Client: How can a binder suit a site that mixes greasy side chains, exposed backbone and positive charges? The target is a bacterial YdhG-like domain-containing protein, and the design is a 77-residue minibinder.

Target sequence: MVQKIQENNADVRSFLSEFKNEERYQDLLDIMAIMSDVSGEPAKLWGKQMIGFGSYNYKNKTTEGTWFLTGFSPRKKDISLYIIAGFENNPELLEKLGKHKTGKSCLYINRLSDIDVDVLKTLVSKSITTTKQKHS

Starting binder: SLHSVNGLFLSSKDPKIDKAYGLFMRVFAKPDSEITPEEIREAIRELEKYSEEELAPNNPGLKEILIELLRDVLADQ

Predicted complex (target, then binder):
Amino acid sequence: MVQKIQENNADVRSFLSEFKNEERYQDLLDIMAIMSDVSGEPAKLWGKQMIGFGSYNYKNKTTEGTWFLTGFSPRKKDISLYIIAGFENNPELLEKLGKHKTGKSCLYINRLSDIDVDVLKTLVSKSITTTKQKHS
Amino acid sequence: SLHSVNGLFLSSKDPKIDKAYGLFMRVFAKPDSEITPEEIREAIRELEKYSEEELAPNNPGLKEILIELLRDVLADQ
């Protein structure tokens, strides 16, 4: 566990260095620090382009899997933030968040300065708690 | 069947769902130079056949995340 986490952290730094010349580079580093602090987990590279924190197992009669508790991906035009529990239980937080778009479990922002970081921390924290309770 | 890429793990006893998971994982198991746009588009089409609940009961949003990742890879082609 510890050995894999350390190797994945090196992969994360290598991946993020590809964005070092973009204005949003510091935003990506700051989001990584925020998600690590809120989750209590180190960053890991999941797949090719997802930076994930922690993990949970889900299983039902027909499907099972392992996924991260929260994470993010830099995209060409924005940043995807993965809020696994979704937003249905916290519409008031989205109203306070600032400039964003949402899907079902994806939150899209352009720059970290467009949003309230304390509101983001609350969204991430609540999502982690809900996801852990649902899949324990 | 069990599919895994860098800690990601998706499996289904429903062979139609497992096929969709397998197509997704195959894109991400290959070096970028070996992936074709047709493989990416096939993976997207297969995932789009199913609702969030059908694809991953009790894990809403997974379908959306998988499709967005594939679209990002396709856009880089």

Consultant: It has to cover the greasy parts while leaving polar groups a partner or access to water. Every structure I describe, like every gain, loss or tie, is a computational estimate rather than a measurement. Each candidate mutates the baseline, the best binder so far, and is compared with it.

Client: How does leucine 8 to isoleucine, with phenylalanine 9 to arginine, compare with the start?

Consultant: It is predicted to outperform it, and becomes the baseline. On the binder's second strand, Ile8 keeps the contact with target Trp67 and adds Trp46 and Met50. Arg9 preserves the backbone pairing with target Thr66 and adds a hydrogen bond to it, but loses contact with Glu64. Neither mutation can be credited alone.

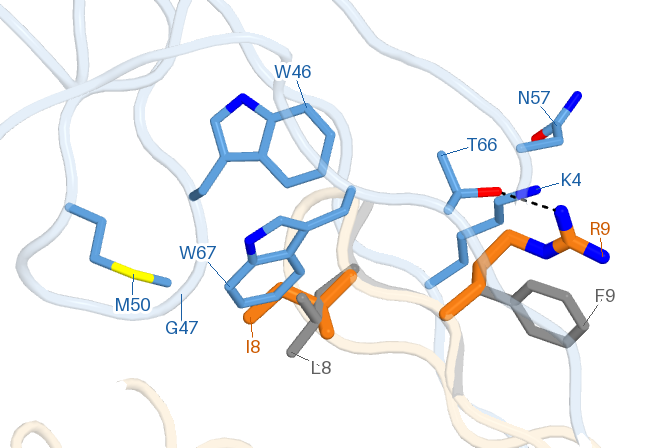
Leucine 8 to isoleucine and phenylalanine 9 to arginine, old side chains gray and new orange, with target Trp46, Met50, Thr66 and Trp67 in blue. Each close-up shows one of several predicted models, with close polar atoms joined by dashes; the text goes by what most predictions agree on, which may be fewer bonds.

Client: Would glutamate 68 to phenylalanine help or hurt?

Consultant: Hurt, badly, by prediction. Glu68, on the binder's third helix, forms a salt bridge with target Arg75, which phenylalanine cannot do. The ring's position is too uncertain to say more.

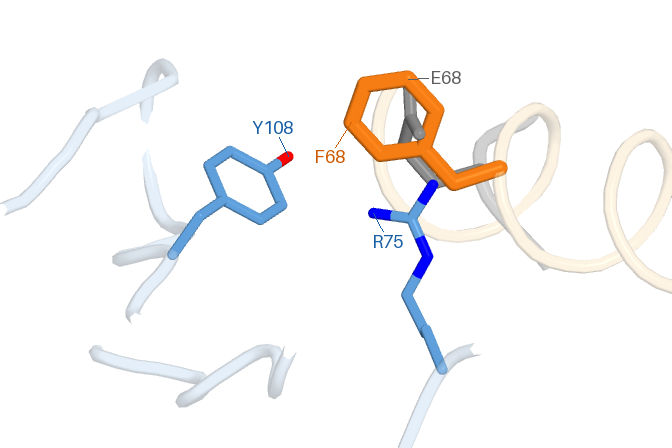
Glutamate 68 to phenylalanine, with target Arg75 and Tyr108.

Client: Is phenylalanine 28 to methionine worth keeping?

Consultant: Yes, predicted binding improves, so it is carried forward. Both residues rest against target Lys48 from the binder's first helix. Flexible methionine may fit more comfortably, though the contacts show no difference.

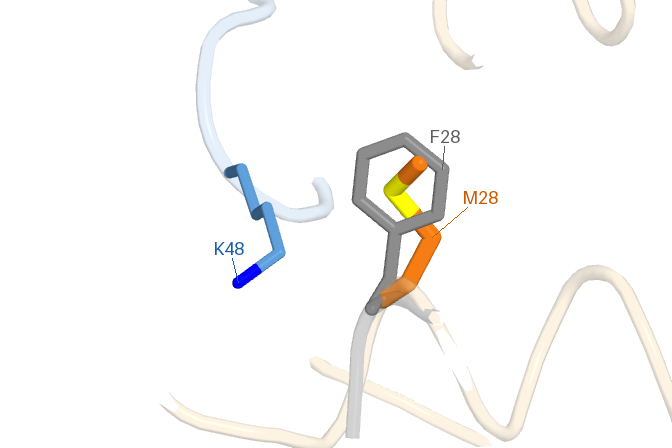
Phenylalanine 28 to methionine, with target Lys48.

Client: What happens with leucine 69 to alanine?

Consultant: Computed binding increases, and this becomes the baseline. This third-helix position gives up target Gln49 but still touches Met50. Binder Met28 now reaches target Gly47, and binder Ile35 reaches target Lys48, suggesting that less bulk lets the surfaces settle closer.

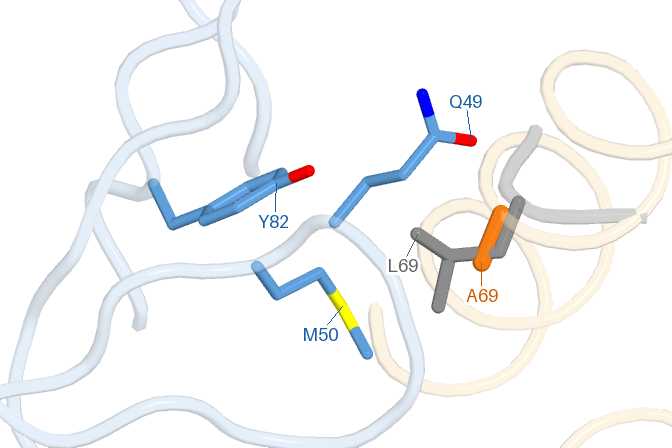
Leucine 69 to alanine, with target Gln49 and Met50.

Client: Which way does affinity move with asparagine 59 to serine?

Consultant: Downward, in the predictions. This binder loop residue still hydrogen-bonds to target Tyr56 but no longer lies against it, perhaps because serine is too short.

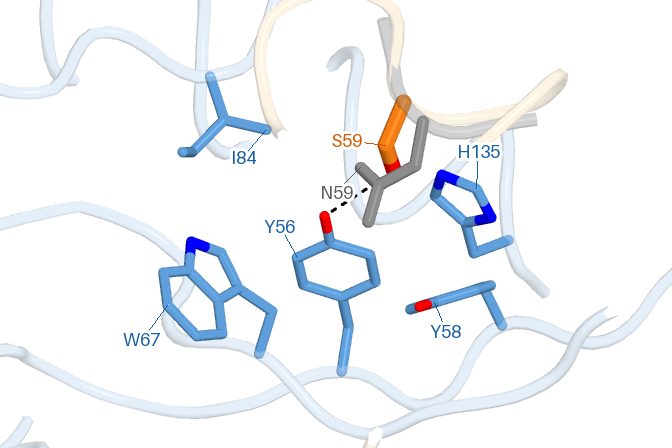
Asparagine 59 to serine, with target Tyr56 and Tyr58.

Client: Would alanine 69 to phenylalanine beat the baseline?

Consultant: Probably not; it is expected to fall far short. The ring adds target Lys48 and Gln49 to the Met50 contact, but binder Ile35 loses Lys48, and binder Glu68 loses target Arg75 and Ser80. Since alanine also beats leucine, space here seems tight.

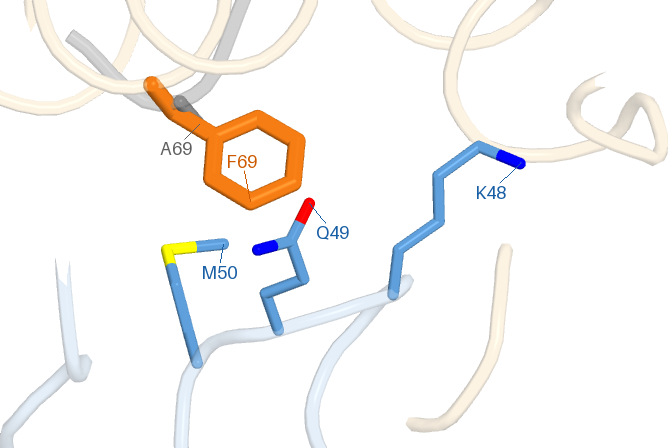
Alanine 69 to phenylalanine, with target Lys48, Gln49 and Met50.

Client: How does arginine 9 to lysine compare?

Consultant: Its predicted affinity closely matches the baseline, so arginine stays. Lysine keeps the backbone pairing with target Thr66 but drops the extra hydrogen bond, which apparently matters little.

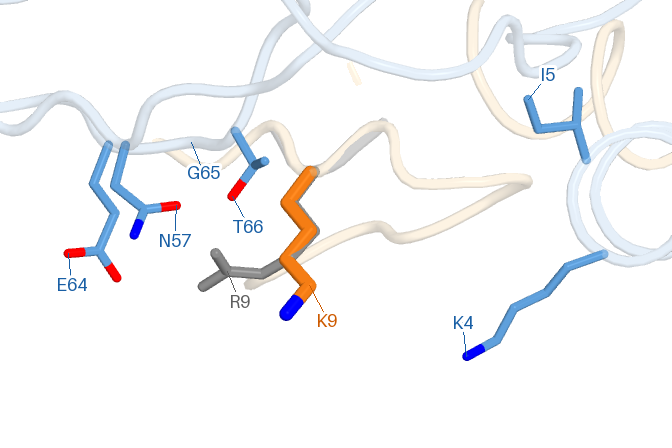
Arginine 9 to lysine, with target Gly65 and Thr66.

Client: Does serine 4 to aspartate help or hurt?

Consultant: Neither, really, as modelled. Neither residue makes lasting contact with the target from the binder's first strand.

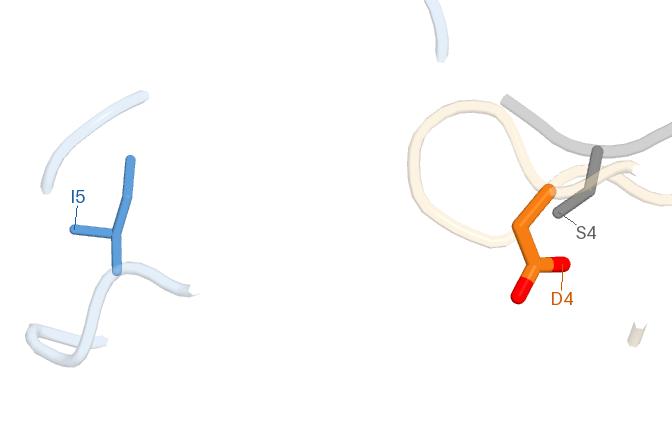
Serine 4 to aspartate, with target Ile5.

Client: Would methionine 28 to tryptophan be worth adopting?

Consultant: No, predicted binding declines. Tryptophan keeps target Gly47 and Lys48, adds Met50 and hydrogen-bonds to the Trp46 backbone. However, binder Glu68 loses target Arg75 and Ser80, so the large ring may gain its contacts at the expense of the wider fit.

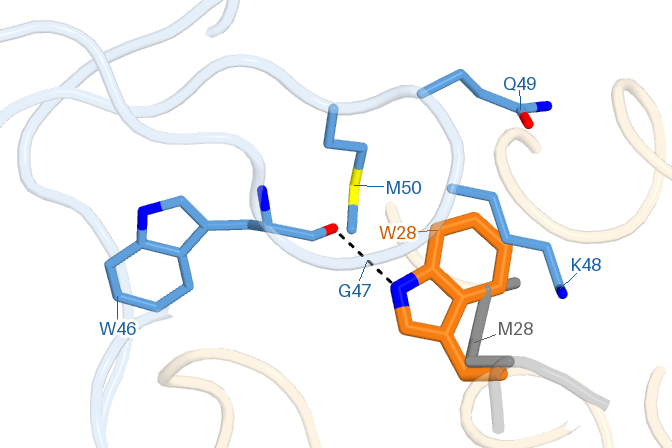
Methionine 28 to tryptophan, with target Trp46, Gly47, Lys48 and Met50.

Client: What does glutamate 64 to tyrosine do to binding?

Consultant: Predicted binding decreases sharply. From the third helix, binder Glu64 hydrogen-bonds to the backbone of target Lys104, Ser105 and Cys106, whereas tyrosine merely leans on Lys104. A carboxylate can accept several hydrogen bonds at once, which probably suits this loop.

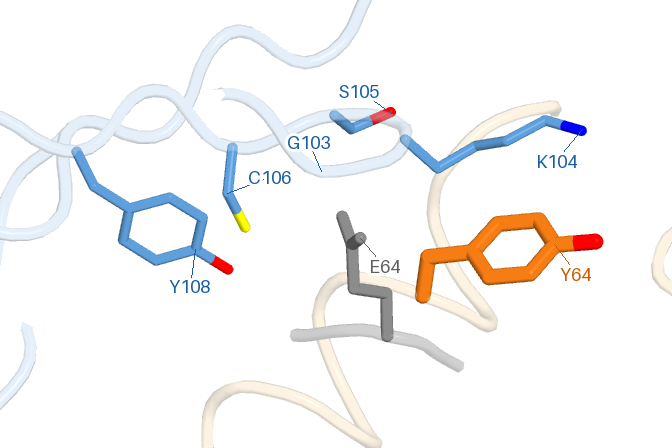
Glutamate 64 to tyrosine, with target Lys104, Ser105 and Cys106.

Client: Where does affinity go with leucine 2 to tyrosine?

Consultant: Nowhere, by prediction. This loop position near the binder's tip has no consistent target partner with either residue.

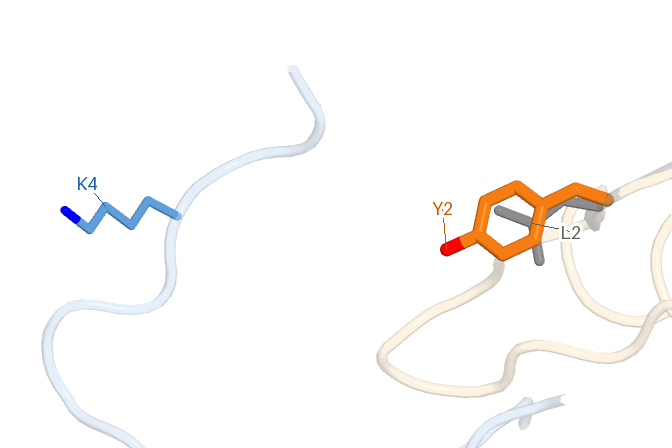
Leucine 2 to tyrosine, with target Lys4.

Client: Would leucine 2 to glutamine outdo the baseline?

Consultant: Probably not; they are computed to be even. Glutamine finds no stable partner either. Binder Lys13 loses a hydrogen bond to the backbone of target Lys61, at no evident cost.

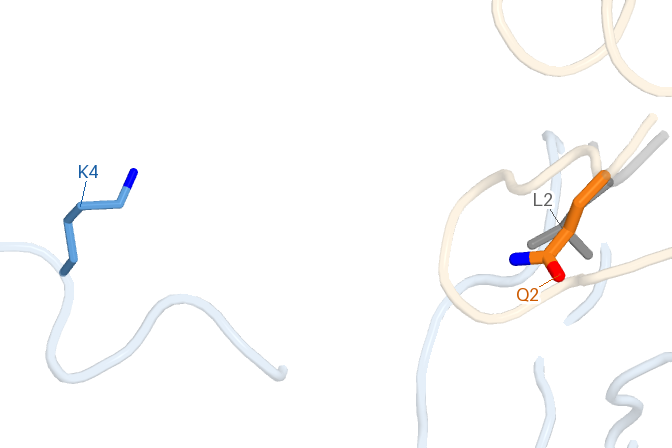
Leucine 2 to glutamine, with target Lys4.

Client: How does the candidate with arginine 9 to threonine and isoleucine 65 to methionine compare?

Consultant: It matches the baseline in modelled affinity, and neither mutation is kept. Thr9 still pairs with target Thr66 but loses Gly65. On the third helix, Met65 retains target Trp67 and Tyr82 and adds Phe68 and Ile84, while binder Ala75 lets go of target Lys76. The effects could be small or could cancel.

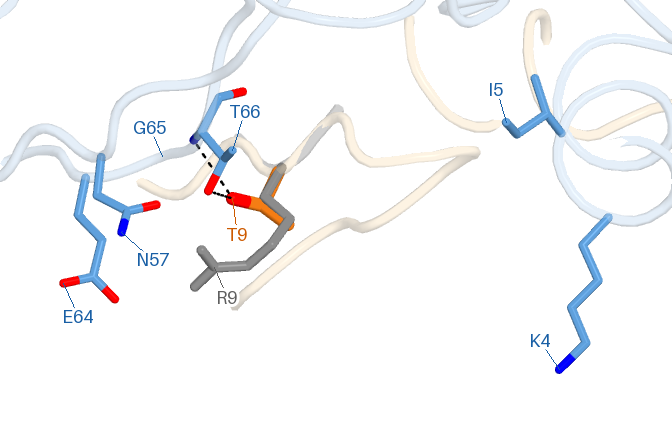
Arginine 9 to threonine, with target Gly65 and Thr66.

Client: Would leucine 10 to valine help or hurt?

Consultant: Hurt, the predictions say. Both residues only graze target Tyr58, Glu64 and Gly65, so direct contacts don't explain it. Neighbouring binder Arg9 loses target Gly65, which may reflect a shifted strand.

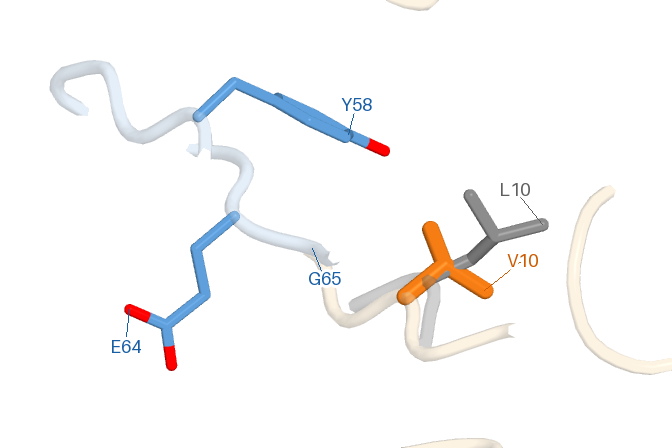
Leucine 10 to valine, with target Tyr58, Glu64 and Gly65.

Client: Is isoleucine 35 to arginine, with aspartate 76 to proline, worth keeping?

Consultant: No, predicted binding declines steeply. Binder loop residue 35 trades contact with target Lys48 for a hydrogen bond to Gln49, while residue 76 loses its own bond to Gln49. Binder Lys30 also loses its backbone bond to Lys48. Arginine may sit poorly near that lysine, or proline may distort the third helix's end; their shares cannot be separated.

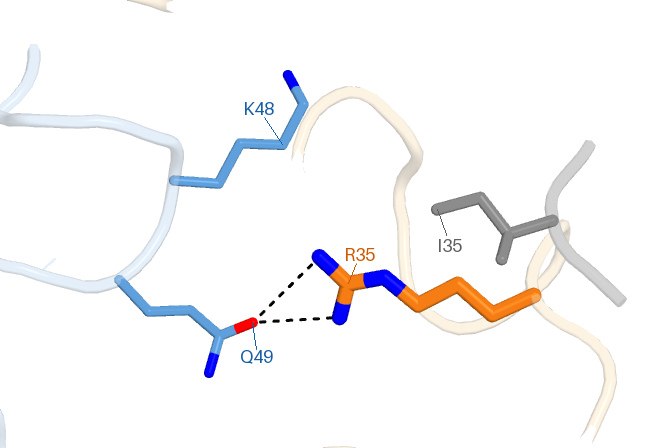
Isoleucine 35 to arginine, with target Lys48 and Gln49.

Client: What happens with methionine 28 to leucine plus glutamate 68 to phenylalanine?

Consultant: Computed binding drops greatly. Leu28 keeps methionine's contacts. Phe68 touches only target Tyr108, whereas glutamate lies against Arg75 and hydrogen-bonds to Ser80, Tyr82 and Tyr108. Losing that network is the likelier cause, since phenylalanine also does badly alone.

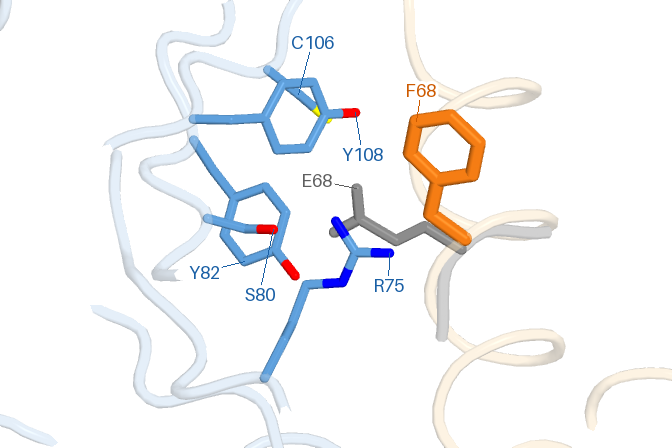
Glutamate 68 to phenylalanine, with target Arg75, Ser80, Tyr82 and Tyr108.

Client: Which way does serine 11 to tyrosine move affinity?

Consultant: It is predicted to stay put. Both residues pair with target Glu64 through the backbone, and the ring's added contact there seems to contribute little.

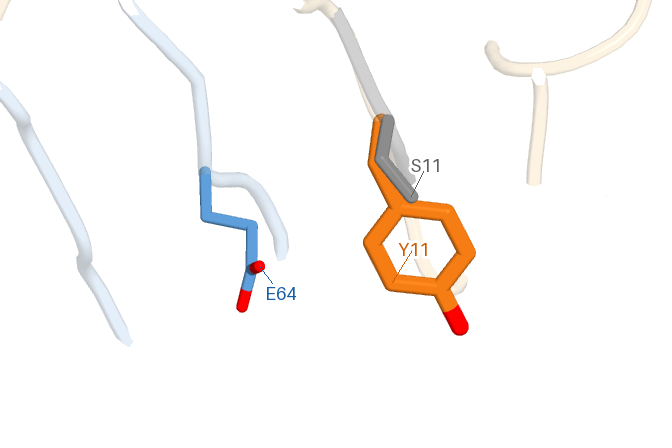
Serine 11 to tyrosine, with target Glu64.

Client: Would arginine 9 to threonine with leucine 10 to lysine beat the baseline?

Consultant: Probably not; it is expected to fall short. Thr9 stays paired with target Thr66, and Lys10 gains hydrogen bonds to target Tyr58 and the Thr66 backbone, plus contact with Trp67. Partly burying a charge may cost more than those bonds repay, though this candidate doesn't isolate the lysine.

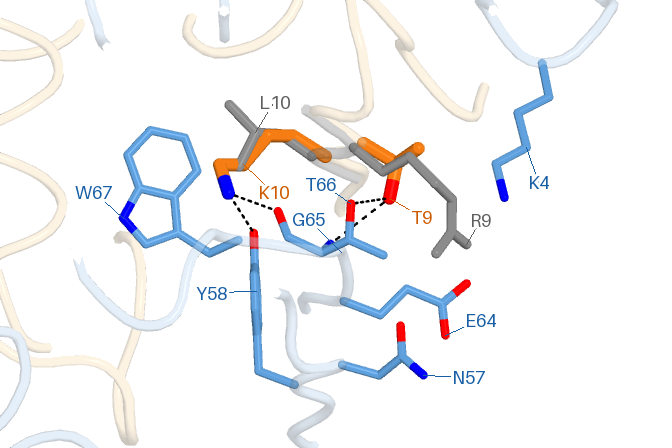
Arginine 9 to threonine and leucine 10 to lysine, with target Tyr58, Thr66 and Trp67.

Client: How does glutamate 68 to glutamine compare?

Consultant: Predicted affinity is about the same, so glutamate stays. Glutamine keeps the contact with target Arg75 and the bonds to Ser80, Tyr82 and Tyr108, suggesting that hydrogen bonding matters more here than charge.

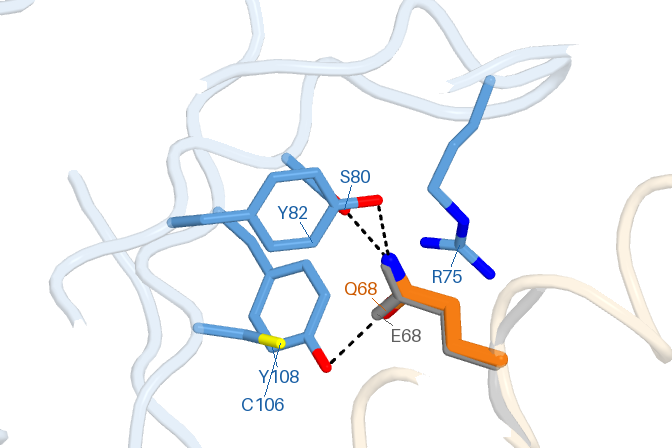
Glutamate 68 to glutamine, with target Arg75, Ser80, Tyr82 and Tyr108.

Client: Which candidate is best overall?

Consultant: The one combining leucine 8 to isoleucine, phenylalanine 9 to arginine, phenylalanine 28 to methionine and leucine 69 to alanine. It is predicted to bind far better than the start, with a confidently modelled interface.

Its sequence: SLHSVNGIRLSSKDPKIDKAYGLFMRVMAKPDSEITPEEIREAIRELEKYSEEELAPNNPGLKEILIEALRDVLADQ

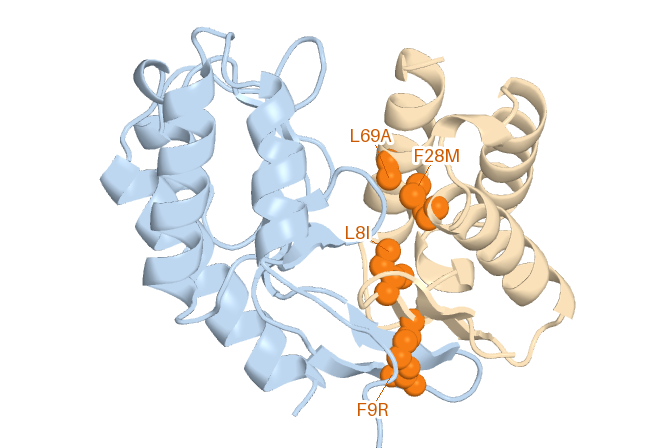
The final complex, target pale blue and binder pale orange, with side chains that differ from the start as orange spheres.

Client: So what does this target want from a binder?

Consultant: The predictions favor a strand whose positions 9 and 11 pair with the backbone of target Thr66 and Glu64, with some freedom in their side chains. Hydrophobic binder residues at 8, 62, 65 and 66 cover target Trp67. The polar anchors appear to be binder Glu64, holding the target backbone from Lys104 to Cys106, and glutamate or glutamine at 68, meeting the target's hydroxyl groups.

Elsewhere on the binder, they favor leucine at 10, asparagine over serine at 59, methionine over aromatic rings at 28, and little bulk at 69. They argue against combining Arg35 with Pro76, and against aromatic rings at 64, 68 or 69, where these seem to break polar networks or crowd the fit.